The target is an AMP-binding enzyme C-terminal domain-containing protein from Ecdysozoa.

Target sequence: MNICMQAVASLYRRLSVAPSELEEVLGKHPQIVDVAVIGIPDDRAGELPRAYVVRKDTDITAENINNYLQDKVSEYKKLKGGIEFVDSIPKSAAGKILRKDLQLLYKTKCSK

Starting minibinder sequence: SNLIAKIRKFFKSVEENEEIKKLIKELSERIEKGEEPKPEDRELYEAEKKLIKFFKENGIPVVYSEEIYEALTELANQ

Here is the predicted structure of the unmutated complex.
């Protein structure tokens, strides 16, 4: 019986929208300097993935990024939470993305 | 505590759904054998859609959470 539940845990990890998977795909884009993905609240989906992108120059747009993703990830993994361009991604001394800081940034900007 | 109760309820929903249990077992076994991804494998993509829908309908968000994964794993080992 627990074998089925162990399989559920494994499948959750595989099938969920992993911020790091999207960050890895987006990080290969030659015009993206740095990227972080978080989940933001949504009434229907529970959460939607949102990207914070540091771009090499101002020519890249959200549309360009979404087109880049179009044939690289499944439809449910697309950035339906939007894309925001930022100057830097908050990181720990060890280089780990501080996702809670990005969550706070989102809440502050959207709760005006 | 509140998260643990949510995960127990989710596991109960899995236990009560024979079709979902069968789907989970079959997909997990294929994936563990390394048979996933024929990327054009329509059966795998449809199964992924069904499981994601089931997770959402039973309160498990689509965006990965390490906290949820750890709770699923902990309770699955009880």
């Amino acid at each position: 019986m627990n074998i089925c539940m162990q399989a559920v845990a494994s499948l959750y990890r595989r099938l969920s929208v992993a911020p790091s998977e999207l960050e890895e795909v987006l990080g290969k884009h030659p015009q993206i300097v740095d990227v972080a993905v978080i989940g933001i609240p949504d009434d229907r989906a529970g959460e939607l993935p949102r990207a914070y992108v540091v771009r090499k120059d101002t020519d890249i747009t959200a549309e360009n990024i979404n087109n880049y993703l179009q044939d690289k990830v499944s439809e449910y993994k697309k950035l339906k939470g939007g894309i925001e361009f930022v100057d830097s991604i908050p990181k720990s001394a060890a280089g780990k993305i501080l996702r809670k800081d990005l969550q706070l940034l989102y809440k502050t900007k959207c709760s005006k | 505590s509140n998260l643990i109760a949510k995960i127990r309820k989710f596991f109960k929903s899995v236990e009560e759904n024979e079709e979902i249990k069968k789907l989970i077992k079959e997909l997990s076994e294929r994936i563990e054998k390394g048979e996933e991804p024929k990327p054009e494998d329509r059966e795998l993509y449809e199964a992924e859609k069904k499981l994601i829908k089931f997770f959402k309908e039973n309160g498990i968000p689509v965006v990965y959470s390490e906290e949820i994964y750890e709770a699923l794993t902990e309770l699955a080992n009880q």

All structures and binding outcomes described here are predicted by computation, and none is measured.

## Candidate 1: E36Q

The E36Q variant is predicted to keep its affinity. Binder loop residue E36 forms a salt bridge with target R14, whereas neutral glutamine only grazes it, suggesting that the bridge contributes little. The starting design remains the parent sequence.

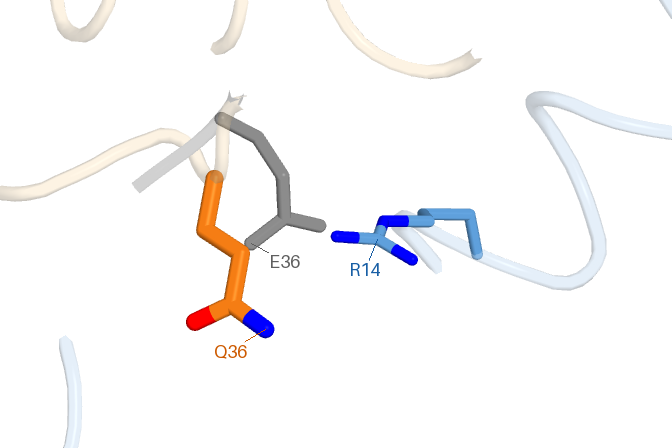
E36Q beside target R14, with the old side chain gray, the new one orange and target residues blue. Dashes in these pictures mark polar contacts in a single prediction; some don't hold up in repeat predictions, and the text doesn't count them.

## Candidate 2: E48S, Y64N, I68W

Together, E48S, Y64N and I68W are expected to tighten binding. In binder helix 3, S48 retains glutamate's contact with target L15 and adds a hydrogen bond to target Y76. Loop residue N64 trades tyrosine's packing against target Y12, R13 and S16 for P19, preserving the backbone hydrogen bond with V17. In helix 4, W68 offers target Y12 a broader surface than isoleucine. No mutation can be credited individually, and all three enter the parent sequence.

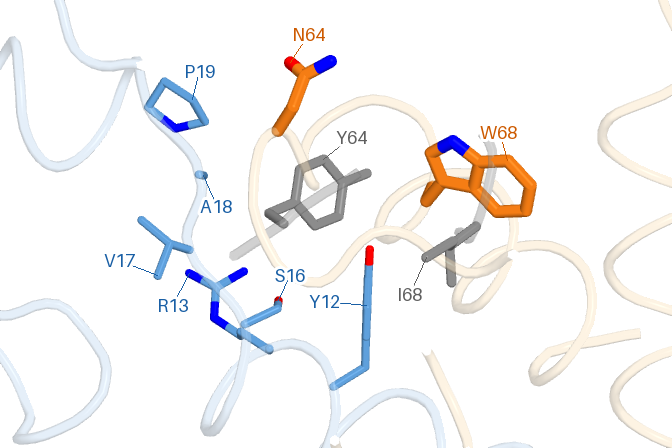
Y64N and I68W with target Y12, R13, S16, V17 and P19.

## Candidate 3: A76Y

The predicted effect of A76Y on binding is strongly unfavorable. Binder A76, in helix 4, rests against target M5 and Q6, and the variant has no reliable placement. An aromatic ring probably cannot fit where a methyl group sits.

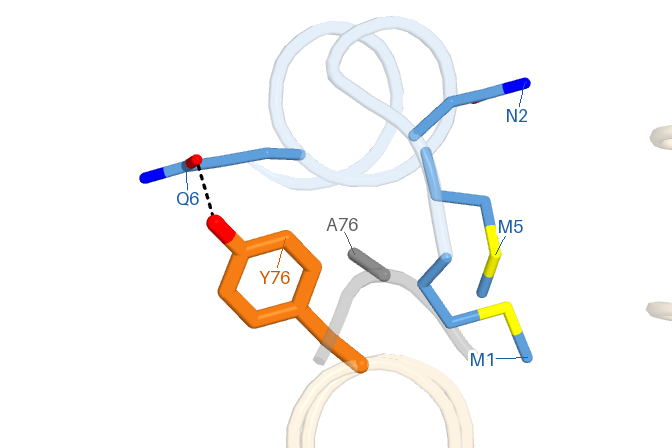
A76Y near target M5 and Q6.

## Candidate 4: V14L, L27S, E66H

With V14L, L27S and E66H, predicted affinity is far lower than for the parent sequence. Binder V14 (helix 1) brushes target C4, L27 (helix 2) packs against target L11, and E66 (helix 4) hydrogen-bonds to target S20. No convincing complex emerges; lost hydrophobic packing or lost charge could each be responsible.

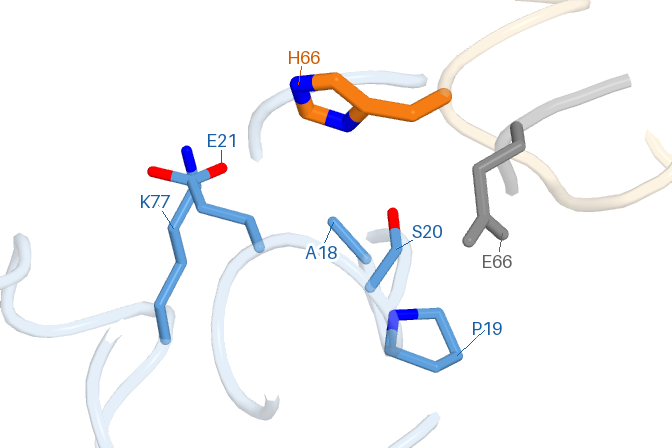
E66H near target A18, P19 and S20.

## Candidate 5: S65Y

The S65Y variant loses much of its predicted affinity. In binder helix 4, S65 touches target Y12 and hydrogen-bonds to S16 and the backbone of V17 and A18. Tyrosine, likely too large for this polar niche, leaves the binding mode unresolved.

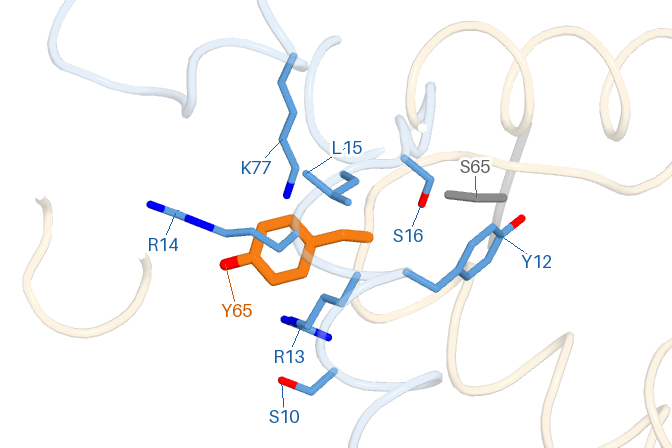
S65Y overlaid on the parent pose, near target Y12 and S16.

## Candidate 6: F55L, E66D, Y69A

Combined, F55L, E66D and Y69A are expected to bind about as tightly as the parent sequence. In binder helix 3, L55 keeps target Y12 but loses V8. D66 retains the negative charge and a hydrogen bond to target S20. In helix 4, A69 still contacts target Y12 and R13, now hydrogen-bonding to R13 through its backbone, while binder T73 also engages R13. The smaller side chains appear tolerable together but are not retained.

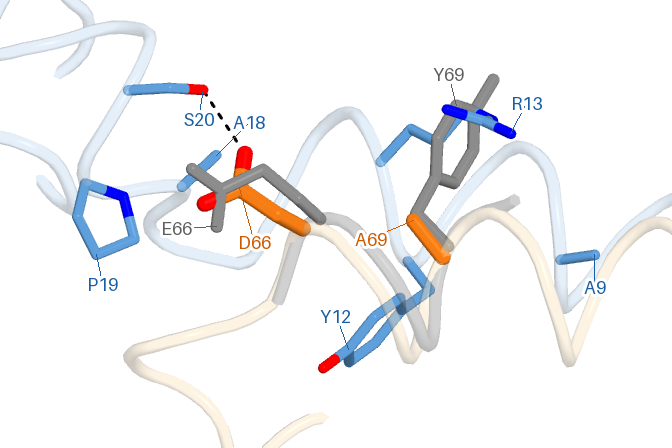
E66D and Y69A with target Y12, R13, A18 and S20.

## Candidate 7: P61W

P61W has a markedly unfavorable effect on modelled binding. Binder loop residue P61 hydrogen-bonds through its backbone to target Y12. Tryptophan yields no dependable pose, perhaps because it adds bulk and removes proline's restraint on the loop.

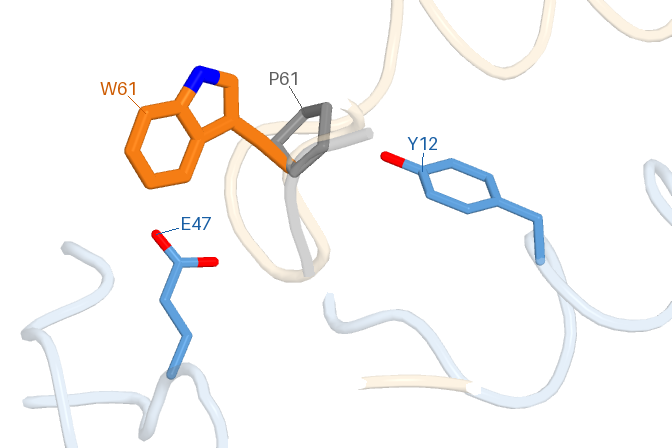
P61W near target Y12 and E47.

## Candidate 8: E15K, V63T, Y69W

For E15K, V63T and Y69W together, computed affinity is much lower. Binder E15 (helix 1) contacts target M1, V63 nestles among target V17, G39, E47, L48 and P49, and Y69 lies against target Y12 and R13. The variant cannot be placed with confidence. Charge reversal, a hydroxyl in a largely nonpolar pocket and a larger ring are all possible causes.

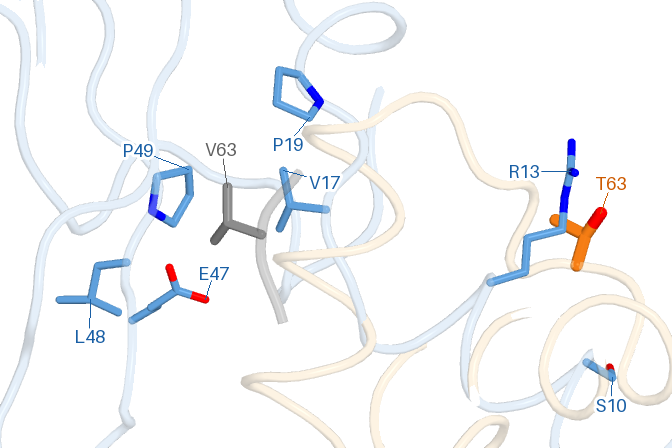
V63T overlaid on the parent pose, near target V17, E47, L48 and P49.

## Candidate 9: L27I

The L27I variant is predicted to lose substantial affinity. Binder L27 packs against target L11, and its isomer gives no trustworthy complex. Hydrophobicity alone seems insufficient: branching nearer the backbone may disturb either this fit or helix 2.

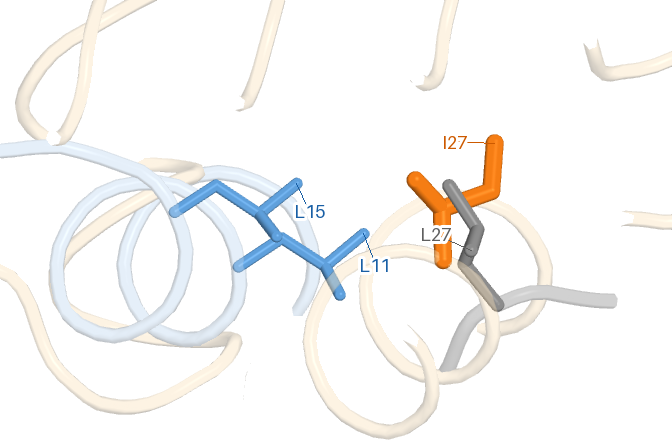
L27I overlaid on the parent pose, near target L11 and L15.

## Candidate 10: E15G, I24Y, S65T

Taken together, E15G, I24Y and S65T are expected to bind far less tightly than the parent sequence. They remove the binder side chain contacting target M1, enlarge the helix 2 residue against target A7, V8 and L11, and add a methyl beside target S16 and V17. No firm pose results, and their contributions cannot be separated.

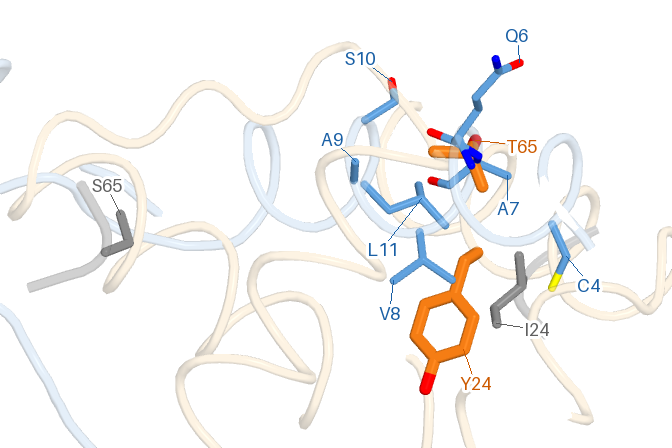
S65T and I24Y overlaid on the parent pose, with target A7, V8 and L11.

## Candidate 11: E66N

The computed effect of E66N on binding is severely unfavorable. Binder E66 contacts target A18 and hydrogen-bonds to S20; with asparagine, placement becomes uncertain. Since similarly sized aspartate is tolerated in candidate 6, albeit with other mutations, charge may matter more than length.

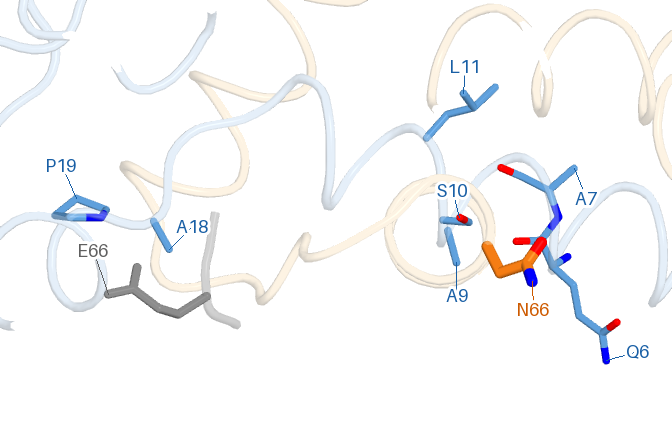
E66N overlaid on the parent pose, with target A18 and P19.

## Candidate 12: E15D

With E15D, predicted affinity is lower than for the parent sequence. Binder D15 loses glutamate's contact with target M1 and only skims M5. Elsewhere, binder E36 loses its salt bridge to target R14, and binder E66 a hydrogen bond to target S20. Shortening the side chain may shift the whole binder.

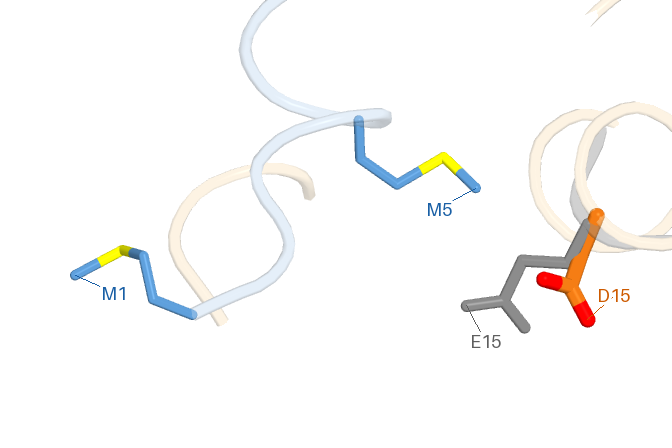
E15D with target M1 and M5.

## Candidate 13: V62K

The V62K variant suffers a large predicted loss of affinity. Binder loop residue V62 pairs its backbone with target V17 and packs against E47. Although lysine could complement that glutamate, no credible pose forms. Valine's preference for an extended backbone may matter more.

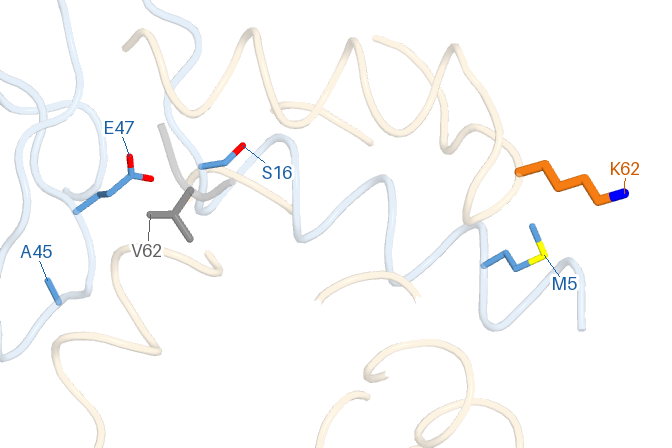
V62K overlaid on the parent pose, near target S16, A45 and E47.

## Candidate 14: E15G

Taken alone, E15G is expected to bind much less tightly than the parent sequence. Glycine removes the side chain touching target M1, and the complex is poorly defined. This mutation could therefore account for candidate 10. Like aspartate, glycine has less reach and favors helices less than glutamate, which may explain both losses.

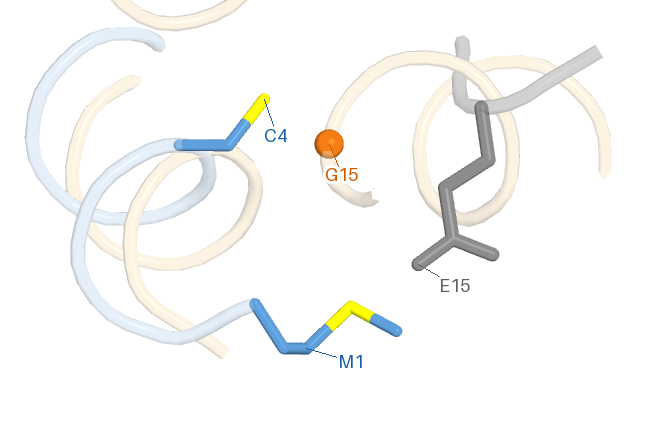
E15G overlaid on the parent pose, near target M1 and C4.

## Candidate 15: I52Q

The predicted effect of I52Q on binding is favorable. In binder helix 3, isoleucine packs against target L15 and Y76, whereas glutamine hydrogen-bonds to the L15 backbone and contacts target A45. Binder Y45 and K53 also gain hydrogen bonds to target K80 and the D43 backbone, respectively. An amide apparently suits this site by satisfying a backbone polar group. Q52 joins the parent sequence.

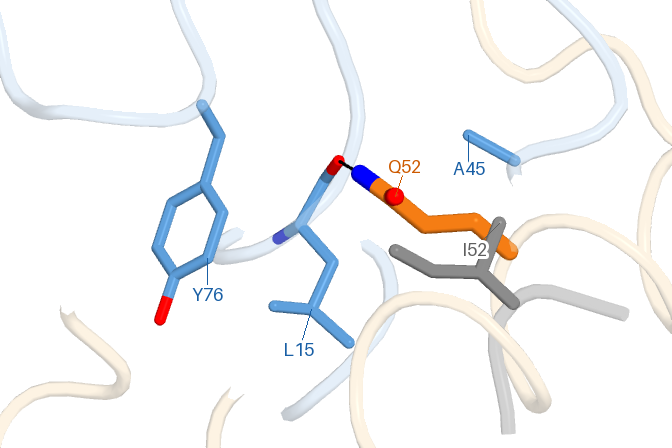
I52Q with target L15, A45 and Y76.

## Candidate 16: F55Y

With F55Y, modelled affinity falls far below that of the parent sequence. Binder F55 packs against target V8 and Y12, and tyrosine gives no reliable arrangement. Given the tolerance of leucine in candidate 6, this site probably accepts nonpolar groups but cannot accommodate the added hydroxyl.

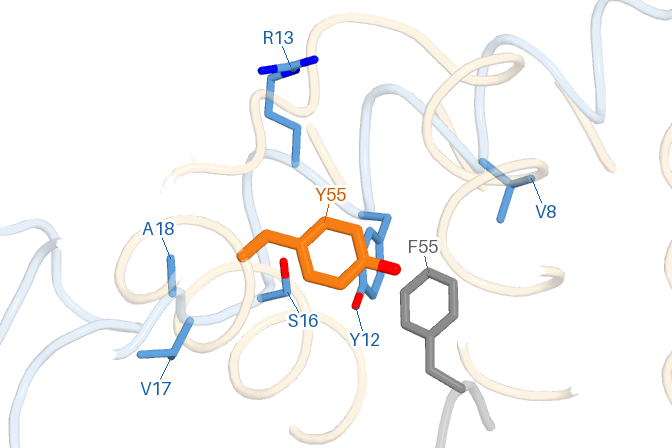
F55Y overlaid on the parent pose, near target V8 and Y12.

## Candidate 17: P37G

The P37G variant gains predicted affinity. Binder loop residue P37 packs against target Y76, while glycine scarcely reaches target E75 and Y76, so local contacts do not explain the gain. A more flexible loop may let the binder resettle: its E18 and K21 now hydrogen-bond to the backbone of target M1, although its Y45 loses the bond to target K80. G37 enters the parent sequence.

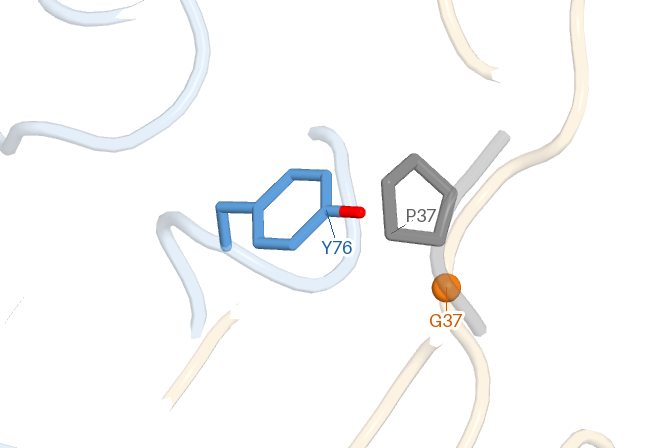
P37G near target Y76.

## Candidate 18: V14I

Taken alone, V14I is expected to bind about as tightly as the parent sequence. Binder V14 now rests against target M5, and isoleucine extends this packing to V8. The additional nonpolar contact brings no clear benefit, and valine is kept.

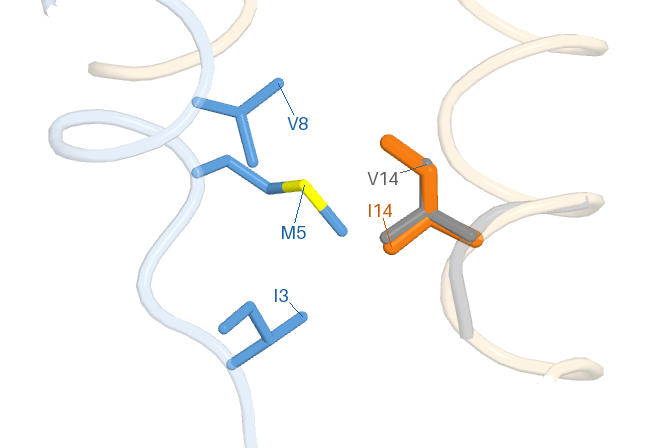
V14I with target I3, M5 and V8.

## What the predictions favor

The best design is candidate 17, carrying P37G, E48S, I52Q, Y64N and I68W. Its interface is confidently modelled, and its predicted binding far exceeds that of the starting design.

Final sequence: SNLIAKIRKFFKSVEENEEIKKLIKELSERIEKGEEGKPEDRELYEASKKLQKFFKENGIPVVNSEEWYEALTELANQ

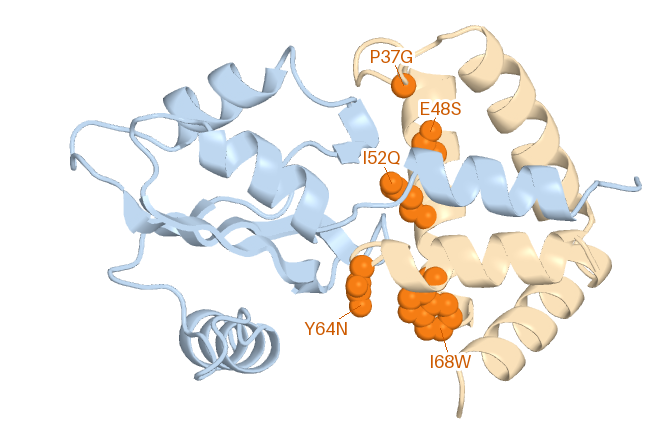
The final complex, with the target pale blue, the binder pale orange and side chains differing from the start as orange spheres.

The predictions favor closely fitted nonpolar side chains along the target helix bearing M5, V8, L11 and Y12. Binder I24, L27, F55, W68 and A76 cover this surface, with leucine preferred at 27, a hydroxyl-free residue at 55 and a small one at 76. Binder P61 to N64 supply backbone hydrogen bonds to target Y12, V17 and E47, favoring proline at 61 and valine at 62, while V63 packs against target L48 and P49.

Among polar binder positions, the models favor glutamate at 15, serine at 65, an acid at 66 beside target S20, and glutamine at 52 against the target L15 backbone. Glycine is preferred to proline at binder position 37, and the salt bridge to target R14 appears dispensable. The changes to avoid are bulky aromatics at binder positions 61, 65 and 76, shorter side chains at 15, lysine at 62, and even the seemingly conservative L27I, F55Y and E66N.